Side-chain swaps in a nanobody against a bacterial WYL domain-containing protein

The surface covered by the nanobody on its target, a bacterial WYL domain-containing protein, comprised a helix near the N-terminus, a stretch of strand with its adjoining loop, and a loop near the C-terminus. It mixed aromatic and aliphatic side chains with polar and charged ones. All structures and binding effects were computed, and no binder was made or tested.

Target sequence: MANHYEIFISAIHGMKQVKITFDSKEKGIIERICIPFDFGQSRRYKDGLDRFHFYDLDSPDGKHNLSILPEQLHGLEIIEIPFEPKDYVNWTPNWIVVRDWGLYS

Starting nanobody: QVQLVESGGALVQPGGSLRLSCAASGFTFSDYSMRWYRQAPGKEREWVAYISRSGLYTSYEDSVKGRFTISRDDARNTVYLQMNSLKPEDTAVYYCAKSGFYGDPDGGISWGQGTQVTVSS

Residues were numbered sequentially along each chain, without an antibody numbering scheme. Every swap was made in the binder, on the current lead, meaning the best design up to that point.

There was reason to expect that S59D+Y102R made binding weaker than in the starting design. It put an acid into CDR2 and replaced a CDR3 aromatic ring with a positive charge. Neither design could be placed reliably on the target, so contacts offered no explanation.

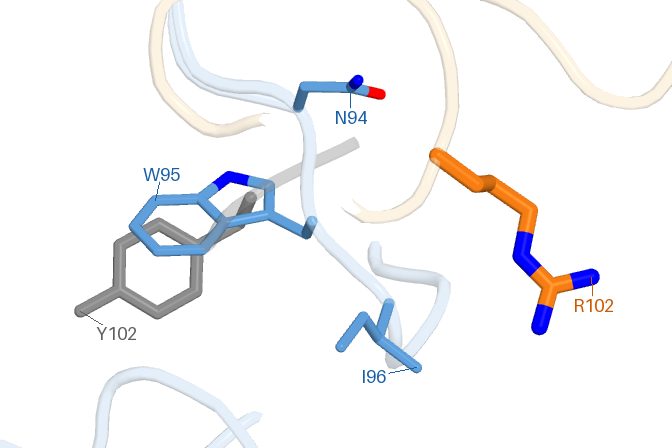
Y102R near target Asn94, Trp95 and Ile96, with the binders superposed, the old side chain gray, the new one orange and target residues blue. Here and below, any dashes link polar atoms that lie close in one sampled model; the text counts only contacts that most of the models share.

The P105S variant's predicted binding outperformed that of the starting design, and it became the current lead. The binder now had a defined position on the target, although Ser105 in CDR3 only grazed target Asn94. Proline restricts the backbone and lacks an amide hydrogen, so its removal may have let the loop take a better-fitting shape.

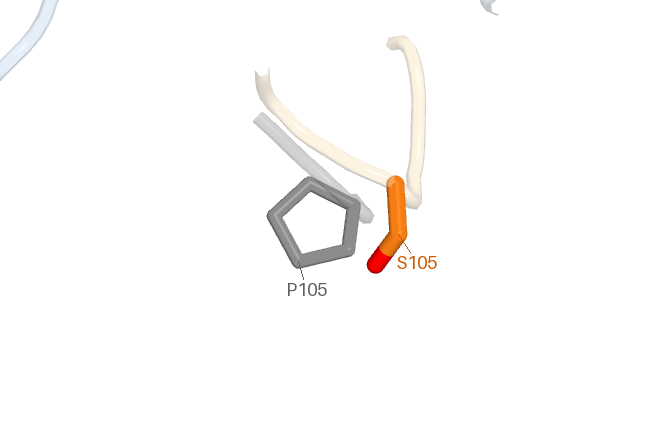
P105S, with no target residue near enough to be drawn.

The D104L variant's modelled grip on the target was looser than before. Binder Asp104 in CDR3 had rested against target Arg43 and formed a salt bridge with it, whereas the leucine variant had no dependable placement. A hydrophobic side chain was probably a poor neighbor for this charged residue.

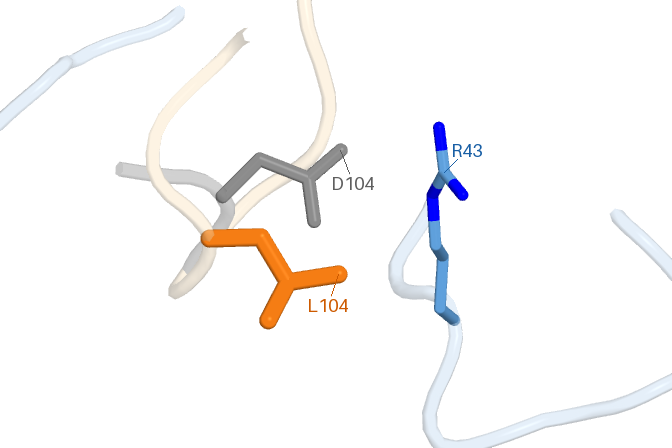
D104L beside target Arg43.

S54Y+F101H was predicted to be a large impairment. Binder Ser54 in CDR2 had made no consistent contact, but Phe101 in CDR3 had lain along target Gln41, Ser42 and Arg43. After the swaps, the binder's position became uncertain. Loss of the phenyl ring was the likelier cause, although the two changes were not separated.

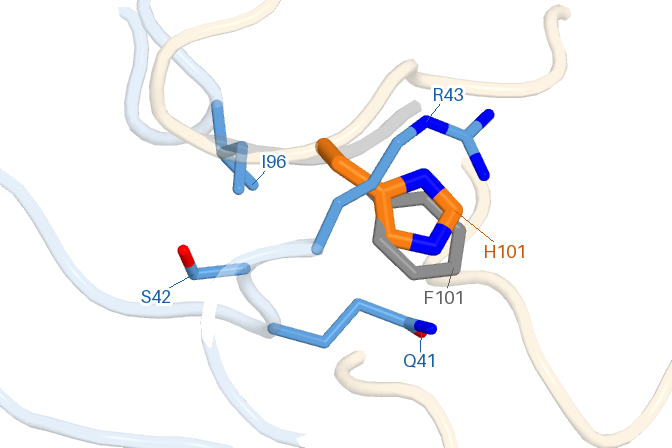
F101H with target Gln41, Ser42, Arg43 and Ile96.

F101E was classed as a much worse binder in the predictions. The packing of Phe101 against target residues 41 to 43 gave way to an unresolved binding mode. Glutamate could in principle pair with target Arg43, but its charge apparently could not replace a broad, flat, nonpolar surface.

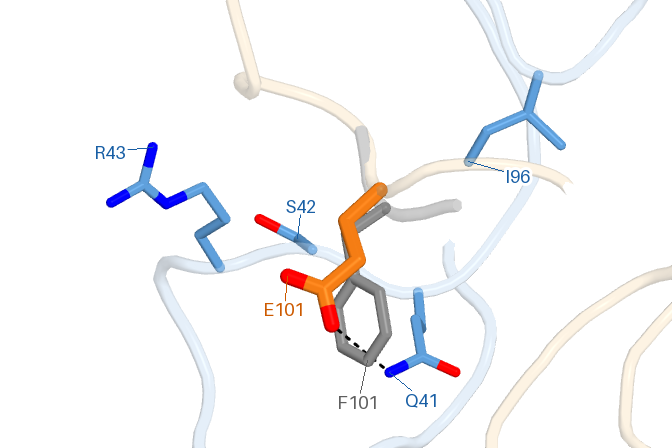
F101E with target Gln41, Ser42, Arg43 and Ile96.

Following Y57I, the binder was expected to bind about as strongly as before. Tyr57 in CDR2 had no lasting contact, while isoleucine reached target Met1, and binder Tyr37 gained packing against target Val98. These nonpolar contacts brought no clear advantage, and the swap was not kept.

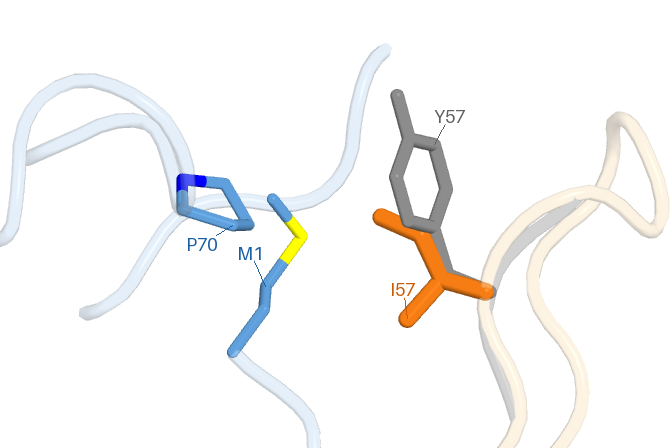
Y57I near target Met1 and Pro70, with the binders superposed.

There was reason to expect that S59G+G108A made binding neither stronger nor weaker. Binder Ser59 had packed against target Tyr5, which glycine only brushed, and alanine at CDR3 position 108 lost a marginal contact with target Asn94. Binder Arg35 gained a hydrogen bond to the backbone of target Trp95, and binder Tyr50 traded packing against target Phe39 for Ile96. Gains and losses may have cancelled, and the current lead stood.

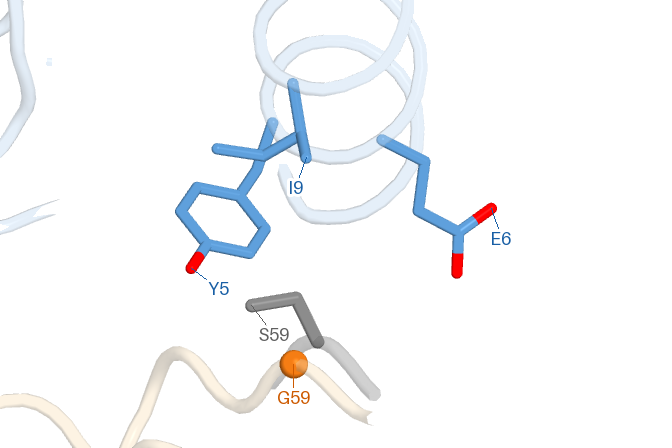
S59G beside target Tyr5, Glu6 and Ile9.

The Y32H+F101G variant's computed binding fell far short of the current lead's. Tyr32 in CDR1 had only skimmed target Gln41, whereas glycine at 101 removed an entire side chain that had packed against the same target loop. No reliable complex emerged, and this pair alone could not show which swap was responsible.

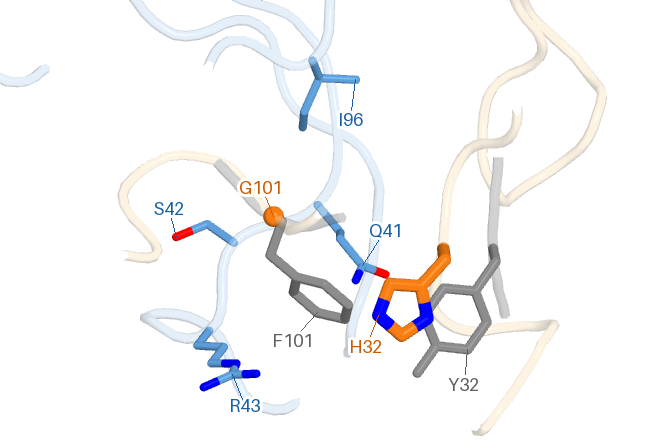
Y32H+F101G with target Gln41, Ser42, Arg43 and Ile96.

The Y57V variant's predicted grip was no tighter or looser than before, and it was set aside. Neither tyrosine nor valine held a steady contact with the target, which suggested that the ring at this position was dispensable.

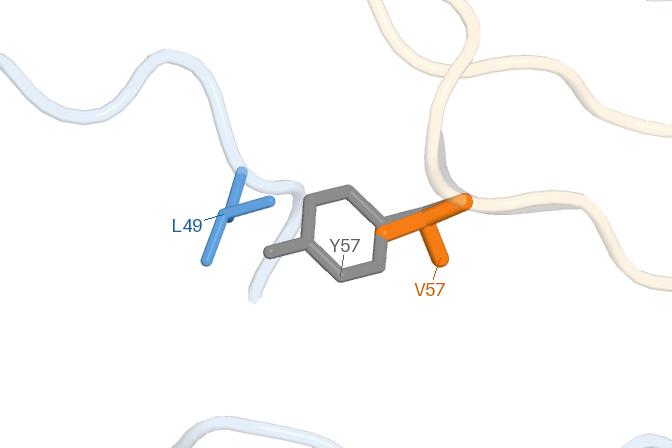
Y57V near target Leu49, with the binders superposed.

F101Y+G108R was a probable impairment to modelled binding. It added a hydroxyl to the ring lying on target residues 41 to 43, and put a long, charged side chain where glycine had just reached target Asn94. The binder's placement became doubtful. Either addition could have crowded the interface or buried a polar group.

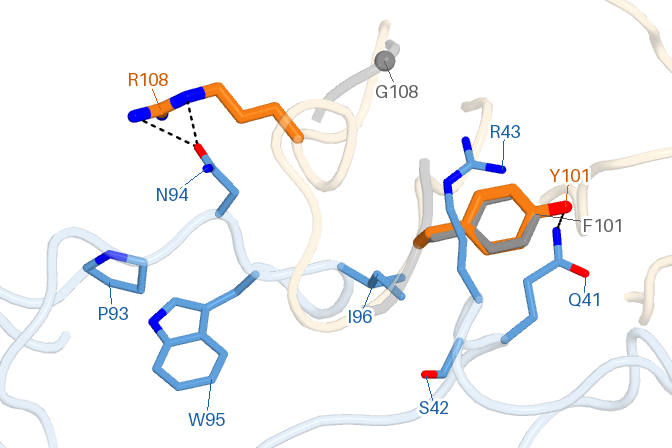
F101Y+G108R with target Gln41 to Arg43 and Pro93 to Ile96.

F101G on its own was predicted to give a much worse binder. Without the ring against target Gln41, Ser42 and Arg43, the complex again had no settled arrangement. This swap was therefore enough to account for the result of Y32H+F101G, probably through lost packing and perhaps a more flexible CDR3.

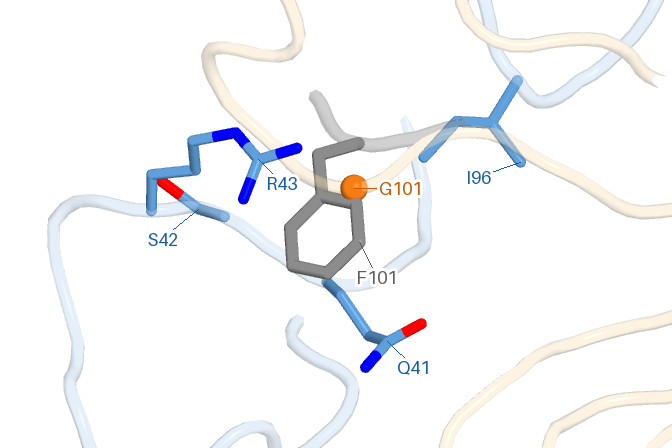
F101G with target Gln41, Ser42, Arg43 and Ile96, with the binders superposed.

Following S59Y+D104S, the binder was predicted to bind much more strongly, and both swaps joined P105S in the current lead. Where Ser59 had met only target Tyr5, Tyr59 packed against Ala2, Tyr5 and Phe39. Ser104 gave up the salt bridge and lightly touched target Arg43 and Asn94. In the binder framework, Asp62 gained packing and a backbone hydrogen bond with target Glu6, although binder Glu61 came close to that same negative charge.

An aromatic ring plausibly suited the target's two aromatic side chains better than serine had, but neither swap was tried alone. The salt bridge was evidently not essential in this setting, and small, polar serine may have fitted beside target Arg43 where leucine had not.

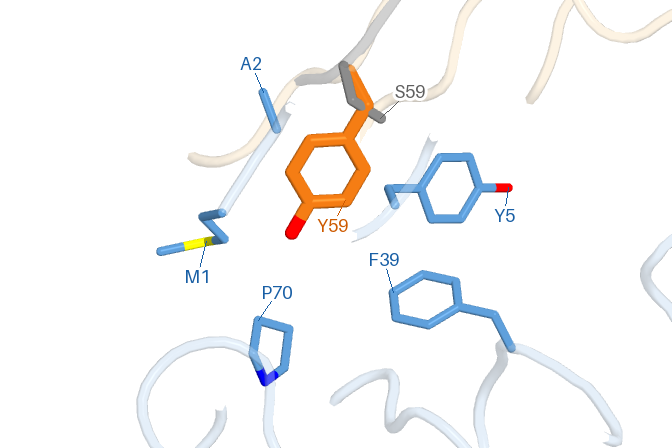
S59Y among target Met1, Ala2, Tyr5, Phe39 and Pro70, with the binders superposed.

There was reason to expect that S30R weakened binding. Neither residue at this CDR1 position engaged the target consistently. Elsewhere, binder Tyr50 lost its packing against target Tyr5, while binder Ser33, Arg35 and Tyr59 gained, respectively, a backbone hydrogen bond to target Gln41, a salt bridge with Asp50 and packing against Pro70. These mixed changes did not explain the decline.

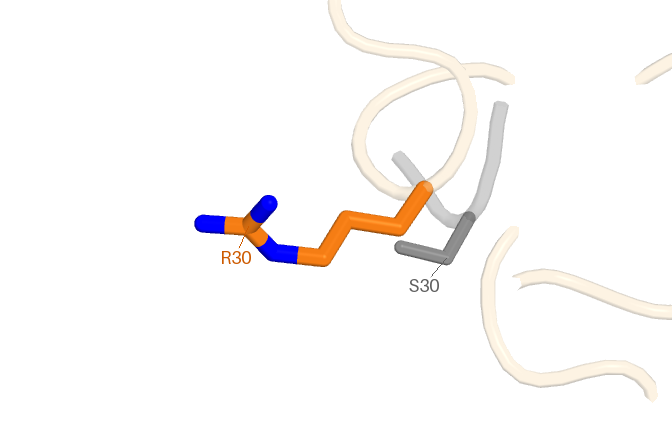
S30R, with no target residue near enough to be drawn.

The Y32H+R35I variant's predicted binding surpassed the current lead's, and both CDR1 swaps were carried forward. His32 grazed target Gln41 as tyrosine had. Arg35 had donated a hydrogen bond to the backbone of target Phe39, whereas Ile35 made no stable contact. Binder Trp47 gained packing against target Ile9, binder Arg53 a hydrogen bond to target Gln41, and the backbone of binder Tyr60 one to target Asn3. Binder Tyr59 and Ser99 lost packing against target Ala2 and Ile96, respectively. The pattern suggested a modest reseating of the binder, which could not be assigned to either swap.

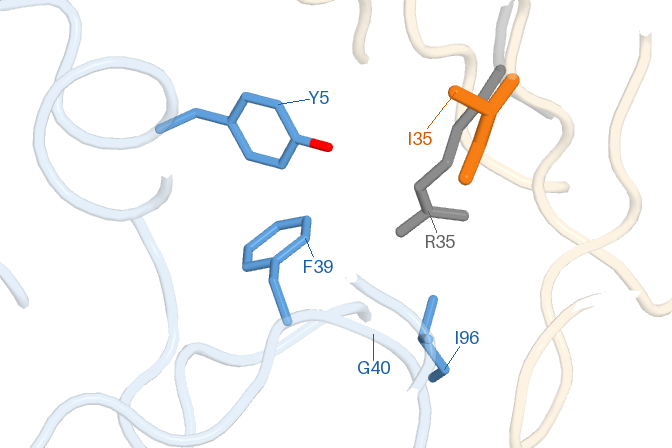
R35I with target Tyr5, Phe39, Gly40 and Ile96.

The S99I+S105N variant's computed grip was far looser than before. In CDR3, Ile99 packed against target Ile96, which serine had scarcely reached, and Asn105 kept only a faint contact with target Asn94. Binder Trp47 lost its packing against target Ile9. The larger side chains may have shifted the binder away from the helix, but the contacts did not fully explain so large a loss.

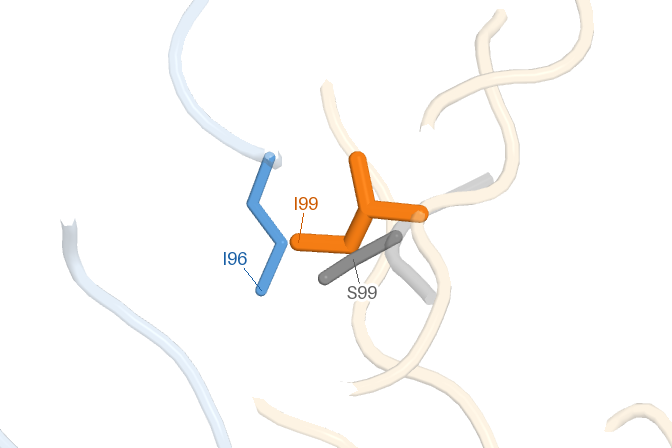
S99I beside target Ile96.

Y57T was a probable improvement in predicted binding and was retained. Like tyrosine, threonine made no persistent contact itself. Binder Gly100 gained a hydrogen bond between its backbone and that of target Gln41, and binder Tyr102 gained packing against target Phe37. Binder Arg53 moved its hydrogen bond from target Gln41 to the backbone of Gly48. Binder Tyr50 lost packing against target Asp50, and binder Gly107 lost a backbone hydrogen bond to target Asn94. Because the similarly branched isoleucine and valine had been neutral, a small polar residue may have helped indirectly, although those swaps were made on an earlier lead.

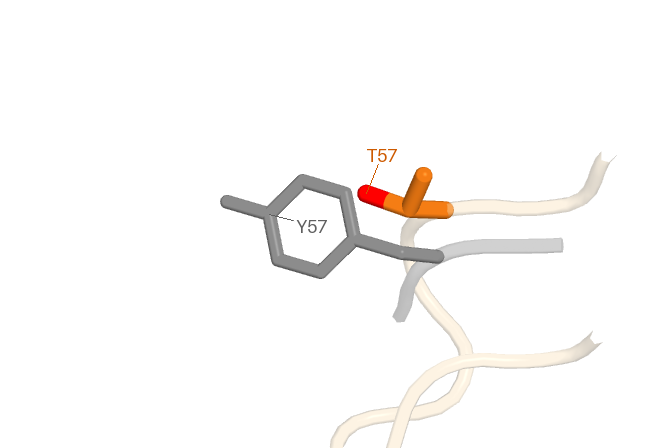
Y57T, with no target residue near enough to be drawn.

The best design overall thus carried Y32H+R35I+Y57T+S59Y+D104S+P105S. It was predicted to bind far better than the starting nanobody, and its interface was modelled with confidence.

Final nanobody: QVQLVESGGALVQPGGSLRLSCAASGFTFSDHSMIWYRQAPGKEREWVAYISRSGLTTYYEDSVKGRFTISRDDARNTVYLQMNSLKPEDTAVYYCAKSGFYGSSDGGISWGQGTQVTVSS

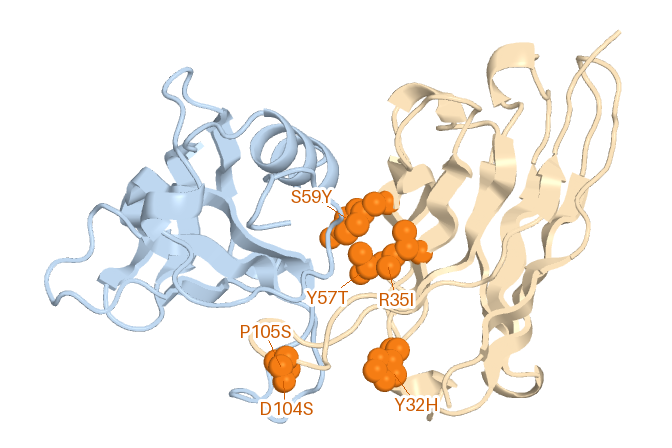
The whole final complex, with the target pale blue, the binder pale orange and side chains that differ from the start as orange spheres.

The predictions favored a binder with aromatic side chains on two parts of this target. In CDR3, Phe101 lay along target Gln41, Ser42 and Arg43, and Tyr102 packed against target Phe37, Asp38, His53 and Trp95. At the helix, binder Trp47, Tyr50 and Tyr59 gathered around target Tyr5, extending to Ile9 and Phe39. Backbone hydrogen bonds tied binder Gly100 and Tyr102 to target Gln41, and binder Ile109 to target Trp95, while binder Tyr37 and Trp111 covered target Val98.

Around these rings, the predictions favored small polar binder residues: serine in place of proline at 105, threonine at 57, and serine at 104, which arrived together with Tyr59 and ultimately hydrogen-bonded to target Arg43. His32 and Ile35 were favored as a pair. The clearest change to avoid was replacing Phe101, since every variant that did so was predicted to bind more weakly. Leucine at 104, arginine at 30, and the pairs S59D+Y102R and S99I+S105N were also disfavored.